Q: The target is a carrier domain-containing protein from Pseudomonadota: MQEFYEGLAEILEVAPETIKPELTLEEEQWDSMAIISCVALIDEVYGQLISGSSLTGCKTVADIQNLISKSM

The starting binder is a nanobody, numbered sequentially along its chain: EVQLVESGGGLVQPGGSLTLSCAASGFTFSSSVMAWYRQAPGKKRELVAGIDSRGLTTYMDSVKGRFTISRDNAKNSVYLQMNSLRAEDTAVYYCATFNRIGGRWRKVWGQGTLVTVSS

Predicted structure:
């Protein structure tokens, strides 16, 4: 969980402490590069392969975490 | 030491083609996310194209159908084939990676290569 938050903060270019489930994924931050980077992050941290199209639909960090949980 | 070294930039006429190369070292290239960004004078840096370790690609809308990103894991290199070049493609082009380096997730940038599209 902590490694995922740190990687996601790097992707979104924010401080790690701002990453929490209710954080919204703004369109300017949640671009196609962020999405492919997040696919790579989830694969490395959790061993799960989540589609970029599923991640495109996420609006908050919790949405990402729910996708990870469902794939386990 | 992490290094990204771009090459292949130059002067080209509108409608022309150019291939950029990026040689990478100092990290596990085969598992990386690689990208090309560009920055025109007085403008902010923007994503041009990205490619993940499995070869999945993404492009900004204005370059779709004209630019192709590719990777060669045996040569630790990523490429950008640019066709049908336009004046608005004039910029410094940067190679970038997102990867786990030294136990931390990092974005790392190259030094850039200049592409000028002018008649």
């Amino acid at each position: 969980m902590q490694e995922f938050y740190e990687g996601l903060a790097e992707i979104l270019e924010v401080a790690p402490e701002t990453i929490k489930p209710e954080l919204t994924l703004e369109e300017e931050q949640w671009d196609s590069m962020a999405i492919i980077s997040c696919v790579a992050l989830i694969d490395e941290v959790y061993g799960q392969l989540i589609s970029g199209s599923s991640l495109t639909g996420c609006k908050t960090v919790a949405d990402i975490q729910n996708l990870i949980s469902k794939s386990m | 030491e992490v290094q990204l070294v771009e090459s292949g930039g130059g002067l080209v006429q509108p409608g022309g083609s150019l291939t950029l190369s990026c040689a990478a070292s100092g990290f596990t290239f085969s598992s990386s996310v690689m990208a090309w960004y560009r920055q025109a004078p007085g403008k902010k840096r923007e994503l041009v194209a990205g490619i993940d370790s499995r070869g999945l690609t993404t492009y900004m809308d204005s370059v779709k159908g004209r630019f192709t990103i590719s990777r060669d894991n045996a040569k630790n290199s990523v490429y950008l084939q640019m066709n049908s070049l336009r004046a608005e493609d004039t910029a410094v082009y940067y190679c970038a990676t997102f990867n786990r380096i030294g136990g931390r997730w990092r974005k790392v940038w190259g030094q850039g290569t200049l592409v000028t599209v002018s008649s």

A: All the structures and effects described here are computed, from predictions evaluated at the binding interface, and none is measured.

Q: Does F to S at position 98 push the binder's affinity up or down?

A: Far down, by prediction. In CDR3, F98 rests against the target's E10, I11 and S37, and with serine the binder has no reliable placement. A small polar side chain probably cannot fill the space the ring leaves. The starting design remains the parent sequence.

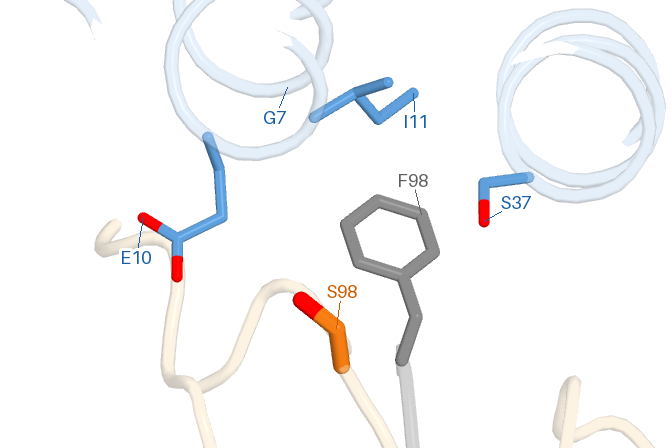
F to S at position 98, overlaid on the parent's pose, with the old side chain gray, the new one orange and target G7, E10, I11 and S37 blue. Dashes in these pictures mark polar contacts in a single prediction; the description keeps to bonds found in a majority of the models.

Q: Does R to S at position 106 make a better or a worse binder?

A: Neither; predicted binding stays comparable. Both side chains only graze the target's E10, which suggests that this CDR3 arginine's charge adds little. The mutation is not kept.

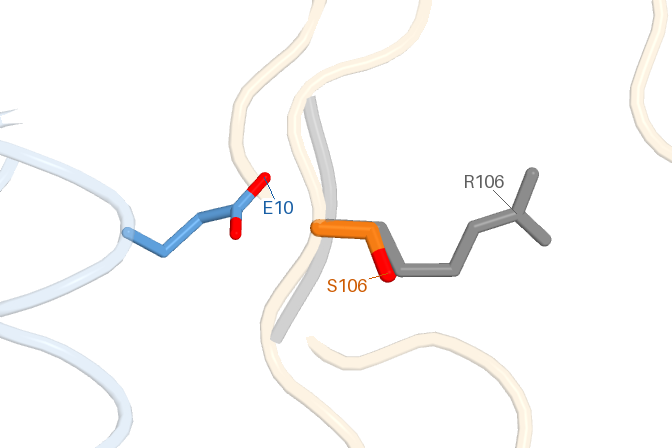
R to S at position 106, with target E10.

Q: Is V to Q at position 33 better, worse or the same as the parent sequence for binding?

A: Better, as modelled. In CDR1, valine touches the target's M33 and I36, and the longer glutamine keeps both while reaching A40. Framework contacts also appear: binder Y37 meets target M33, binder L47 meets target D31, and binder R45 forms a salt bridge with target E13. The gain may reflect both longer reach and a small change in seating. Q33 joins the parent sequence.

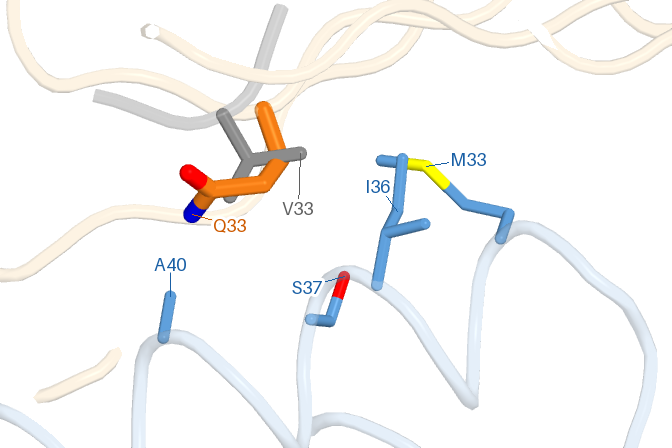
V to Q at position 33, with target M33, I36, S37 and A40.

Q: How do you rate D to E at position 52: helps, hurts or neutral?

A: It hurts predicted binding. Either acid at this CDR2 position lies against the target's I36, so the contacts do not explain the drop. D52 stays.

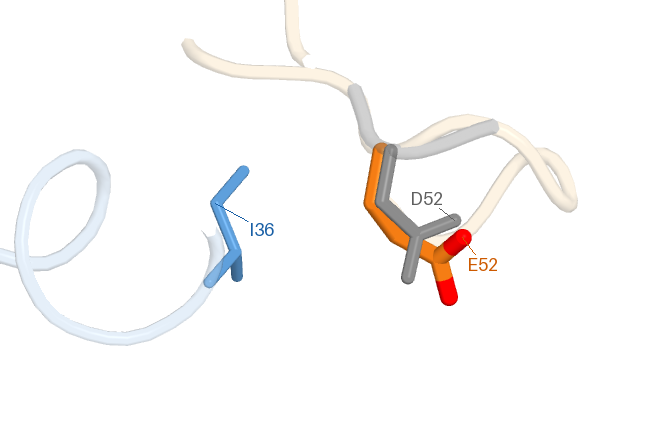
D to E at position 52, with target I36.

Q: Would W to K at position 105 move affinity up or down?

A: Sharply down, in the prediction. This CDR3 tryptophan hydrogen-bonds to the target's E3 and covers its G7, L41 and E44. With lysine, no dependable binding arrangement emerges. A positive charge might seem suited to those acids, but a thin, flexible chain apparently cannot replace the broad ring. W105 is retained.

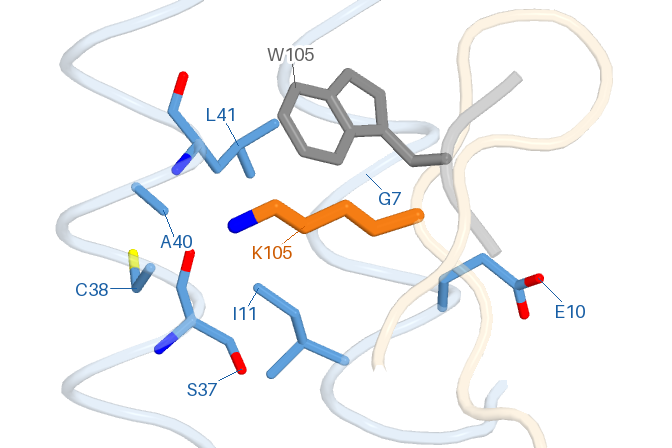
W to K at position 105, overlaid on the parent's pose, with target G7, E10, I11, S37, C38, A40 and L41.

Q: Is the binder better or worse after R to T at position 100?

A: It is predicted to be much worse. R100 in CDR3 makes a salt bridge with the target's E3, whereas threonine holds no consistent contact. It is uncharged and probably too short to span the gap, so the parent sequence is unchanged.

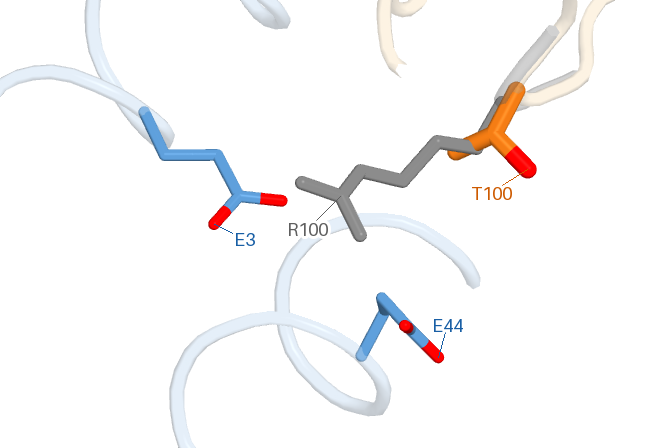
R to T at position 100, with target E3 and E44.

Q: How does R to M at position 54 compare with the parent sequence?

A: About the same in modelled binding. This CDR2 arginine pairs with the target's D43 in the starting design, but in the current parent it only brushes target L49. Methionine finds no lasting partner, and there seems to be little to lose. R54 stays.

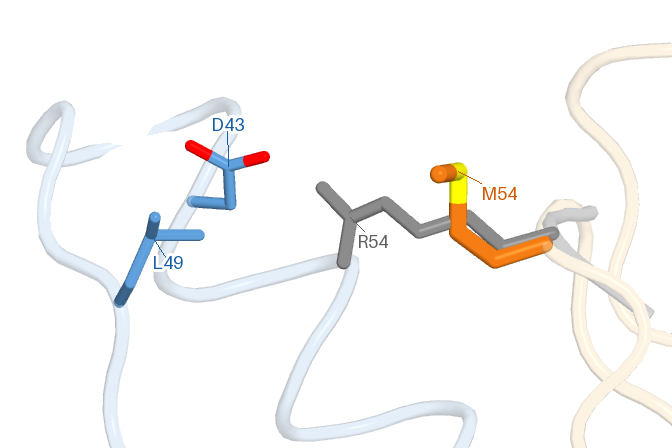
R to M at position 54, with target D43 and L49.

Q: Does T to V at position 58 help, hurt or make no difference?

A: It is roughly neutral in the prediction. Valine has threonine's shape without the hydroxyl, so this CDR2 residue still touches the target's S32 but loses the hydrogen bond to it. Contacts from binder Q33 to target M33 and from binder D52 to target I36 also disappear, at little apparent cost. The mutation is not carried forward.

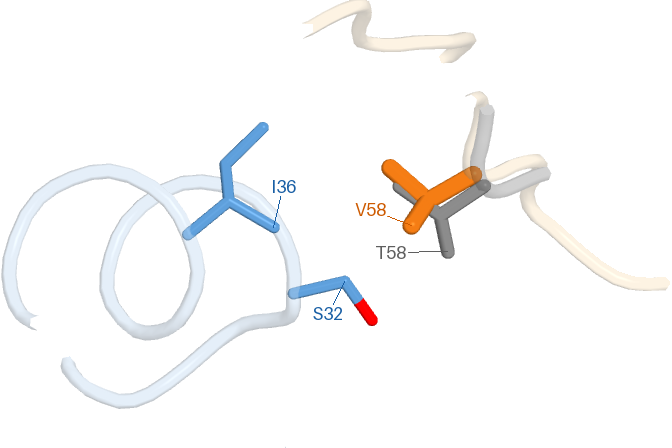
T to V at position 58, with target S32 and I36.

Q: Which way does K to Y at position 107 push affinity?

A: Down, as computed. K107 in CDR3 has a backbone hydrogen bond to the target's E10 and a salt bridge with its E13. Tyrosine instead lies against target M33 and S37, hydrogen-bonding to the latter. Binder R100 gains packing against target E3, but binder Q33 loses target M33, and the salt bridges from binder K44 and R45 to target E28 and E13 vanish. The new contacts seem a poor trade for those charge pairs, and K107 stays.

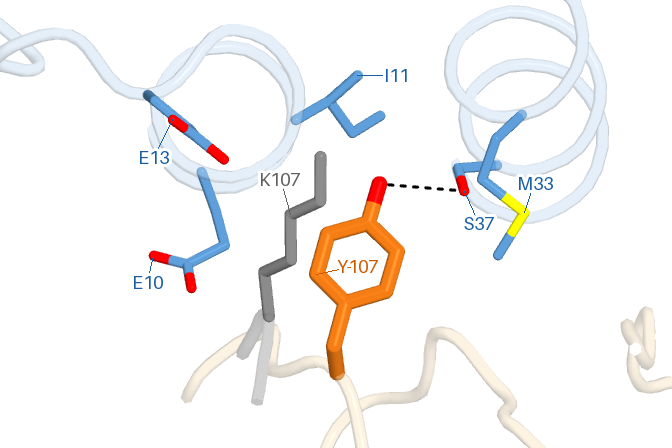
K to Y at position 107, with target E10, I11, E13, M33 and S37.

Q: Does R to K at position 100 give a better or a worse binder?

A: A better one, by prediction. Arginine pairs with the target's E3, while lysine forms salt bridges with both E3 and E44 and also rests against E44. Together with the threonine step, this suggests that the site favors a long, positive side chain, with lysine fitting better between the acids. K100 enters the parent sequence.

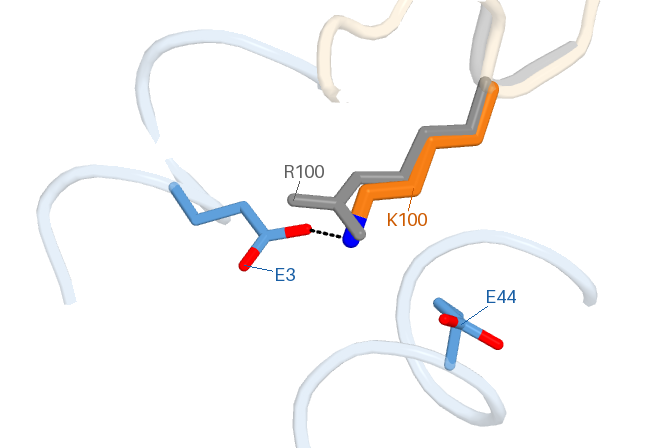
R to K at position 100, with target E3 and E44.

Q: Is Q to V at position 33 better, worse or the same as this parent sequence?

A: Worse, in the model. Returning to valine preserves contact with the target's M33 and I36 but gives up A40. Binder Y37 loses target M33 and binder K44 loses target E28, although binder K107 gains target I11. Glutamine's advantage therefore holds alongside K100, and Q33 is kept.

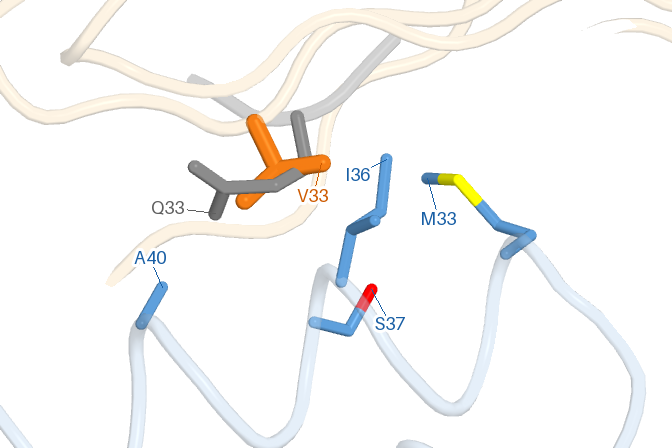
Q to V at position 33, with target M33, I36, S37 and A40.

Q: Rate F to I at position 98: helps, hurts or neutral?

A: It hurts modelled binding. Isoleucine keeps the ring's contacts with the target's I11 and S37 and adds M33. Elsewhere, binder Q33 gains target S37 and binder W105 gains target A40, while packing is lost between W105 and target E3 and between binder K44 and target E28. A branched side chain may fit less well than a flat ring, even when it reaches new neighbors. F98 stays.

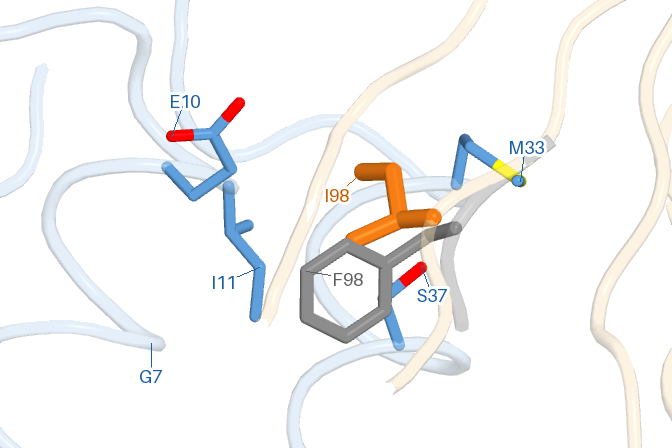
F to I at position 98, with target G7, E10, I11, M33 and S37.

Q: On the current parent sequence, does F to S at position 98 send affinity up or down?

A: Far down again, by prediction. Without the ring against the target's I11 and S37, the binder's placement becomes uncertain. Q33 and K100 apparently cannot compensate, and the mutation is dropped.

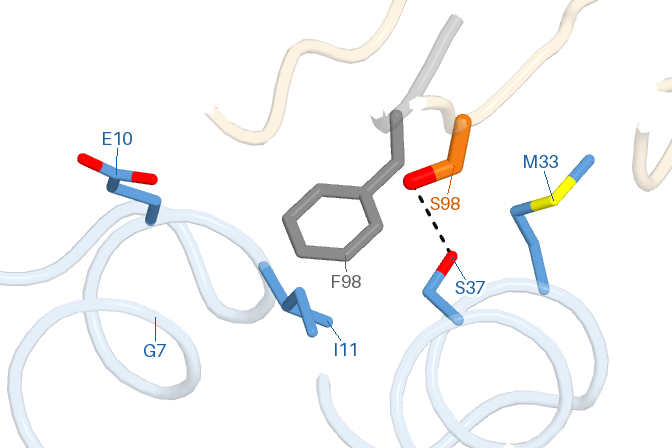
F to S at position 98, with target G7, E10, I11, M33 and S37.

Q: Does G to A at position 50 turn this into a better or a worse binder?

A: A better binder, as modelled. Glycine in CDR2 only skims the target's I36, whereas alanine reaches its M33. Binder Q33 loses target A40, binder T58 loses its hydrogen bond to target S32, and binder K107 loses its salt bridge with target E13. The added methyl plausibly fills a gap beside the methionine, outweighing those losses. A50 joins the parent sequence.

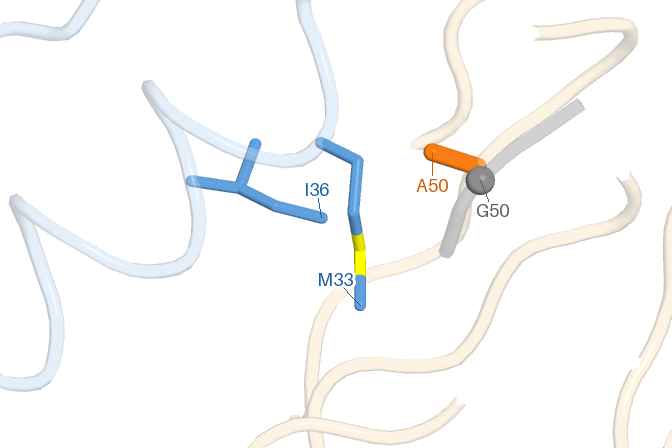
G to A at position 50, with target M33 and I36.

Q: Is G to S at position 102 better, worse or the same for binding?

A: About the same, in the prediction. Neither residue at this CDR3 position makes a persistent contact with the target, and the loop seems to tolerate a small side chain. G102 remains.

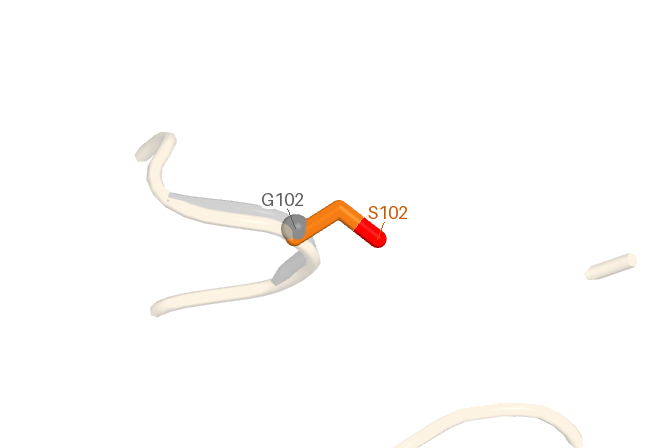
G to S at position 102, with no target residue near enough to be drawn.

Q: Is A to G at position 35 helpful, harmful or neutral?

A: Close to neutral, as computed. Alanine in CDR1 sits against the target's M33, and glycine hardly reaches it. Other binder residues around that methionine may make this methyl dispensable. The parent sequence keeps A35.

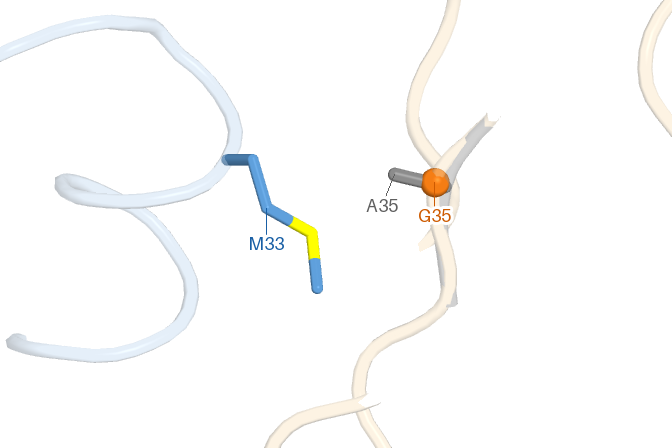
A to G at position 35, with target M33.

Q: Does F to L at position 98 raise or lower affinity?

A: It greatly lowers predicted affinity. Leucine retains the target's I11 and S37 and adds E10. Binder Q33 gains target S37 and binder K107 regains its salt bridge with target E13, while binder W105 loses packing against target E3. These contacts do not explain so large a drop. With serine and isoleucine also faring worse, the likely requirement is the aromatic ring's size and shape. F98 stays.

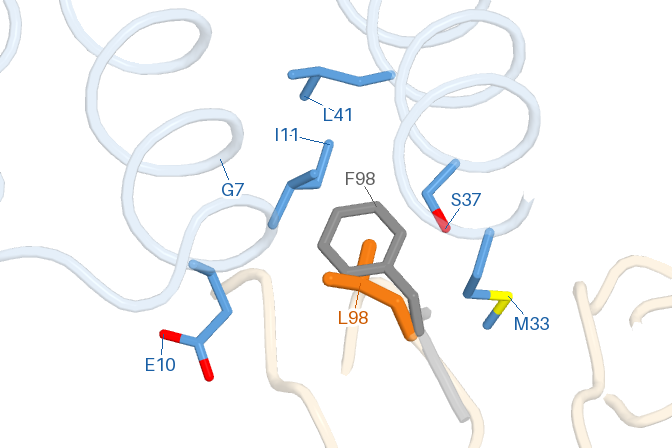
F to L at position 98, with target G7, E10, I11, M33, S37 and L41.

Q: Does R to G at position 106 leave a better or a worse binder?

A: A worse one, by prediction. Both residues make only glancing contact with the target's E10, so the contacts offer no explanation. Since serine is tolerated, glycine may make the backbone too flexible between binder W105 and K107. R106 is retained.

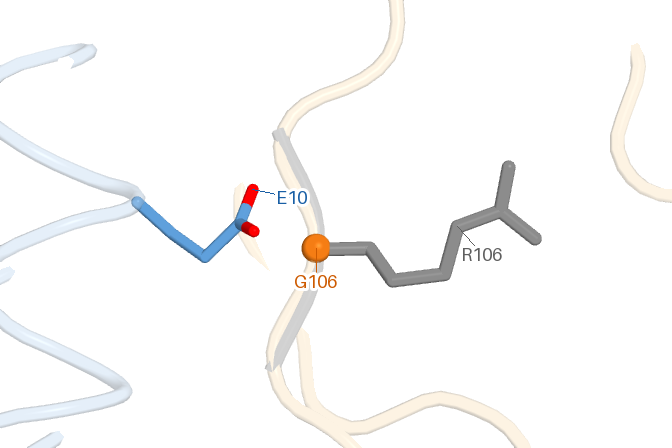
R to G at position 106, with target E10.

Q: Which design comes out best overall?

A: The one combining V to Q at position 33, G to A at position 50 and R to K at position 100. It is predicted to bind far better than the starting design, with a confidently modelled interface.

Its sequence is: EVQLVESGGGLVQPGGSLTLSCAASGFTFSSSQMAWYRQAPGKKRELVAAIDSRGLTTYMDSVKGRFTISRDNAKNSVYLQMNSLRAEDTAVYYCATFNKIGGRWRKVWGQGTLVTVSS

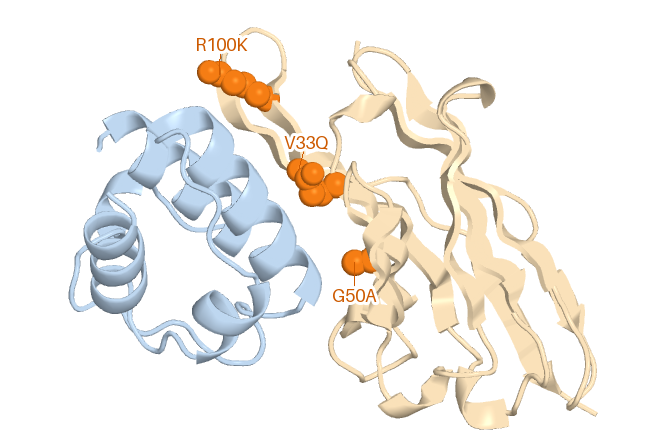
The whole final complex, with the target pale blue, the binder pale orange and the changed side chains Q33, A50 and K100 as orange spheres.

Q: What does this target want from a binder?

A: The predictions favor aromatic anchors in CDR3: F98 against the target's I11 and S37, and W105 across its E3, G7, L41 and E44. Around them, they favor positive side chains facing the target's acids. Binder K100 bridges target E3 and E44, binder K107 lies by target E10 and E13, and framework K44 pairs with target E28.

They also favor enclosing the target's M33 with binder Q33, A35, Y37, L47 and A50. Glutamine does better than valine at position 33, and alanine better than glycine at position 50. The framework contacts appear in the models, but no step tests them directly.

The changes to avoid are serine or aliphatic replacements at binder position 98, lysine at 105, threonine at 100, tyrosine at 107, glutamate at 52 and glycine at 106. Glycine at 35, methionine at 54, valine at 58 and serine at 102 or 106 each leave predicted binding about where it is.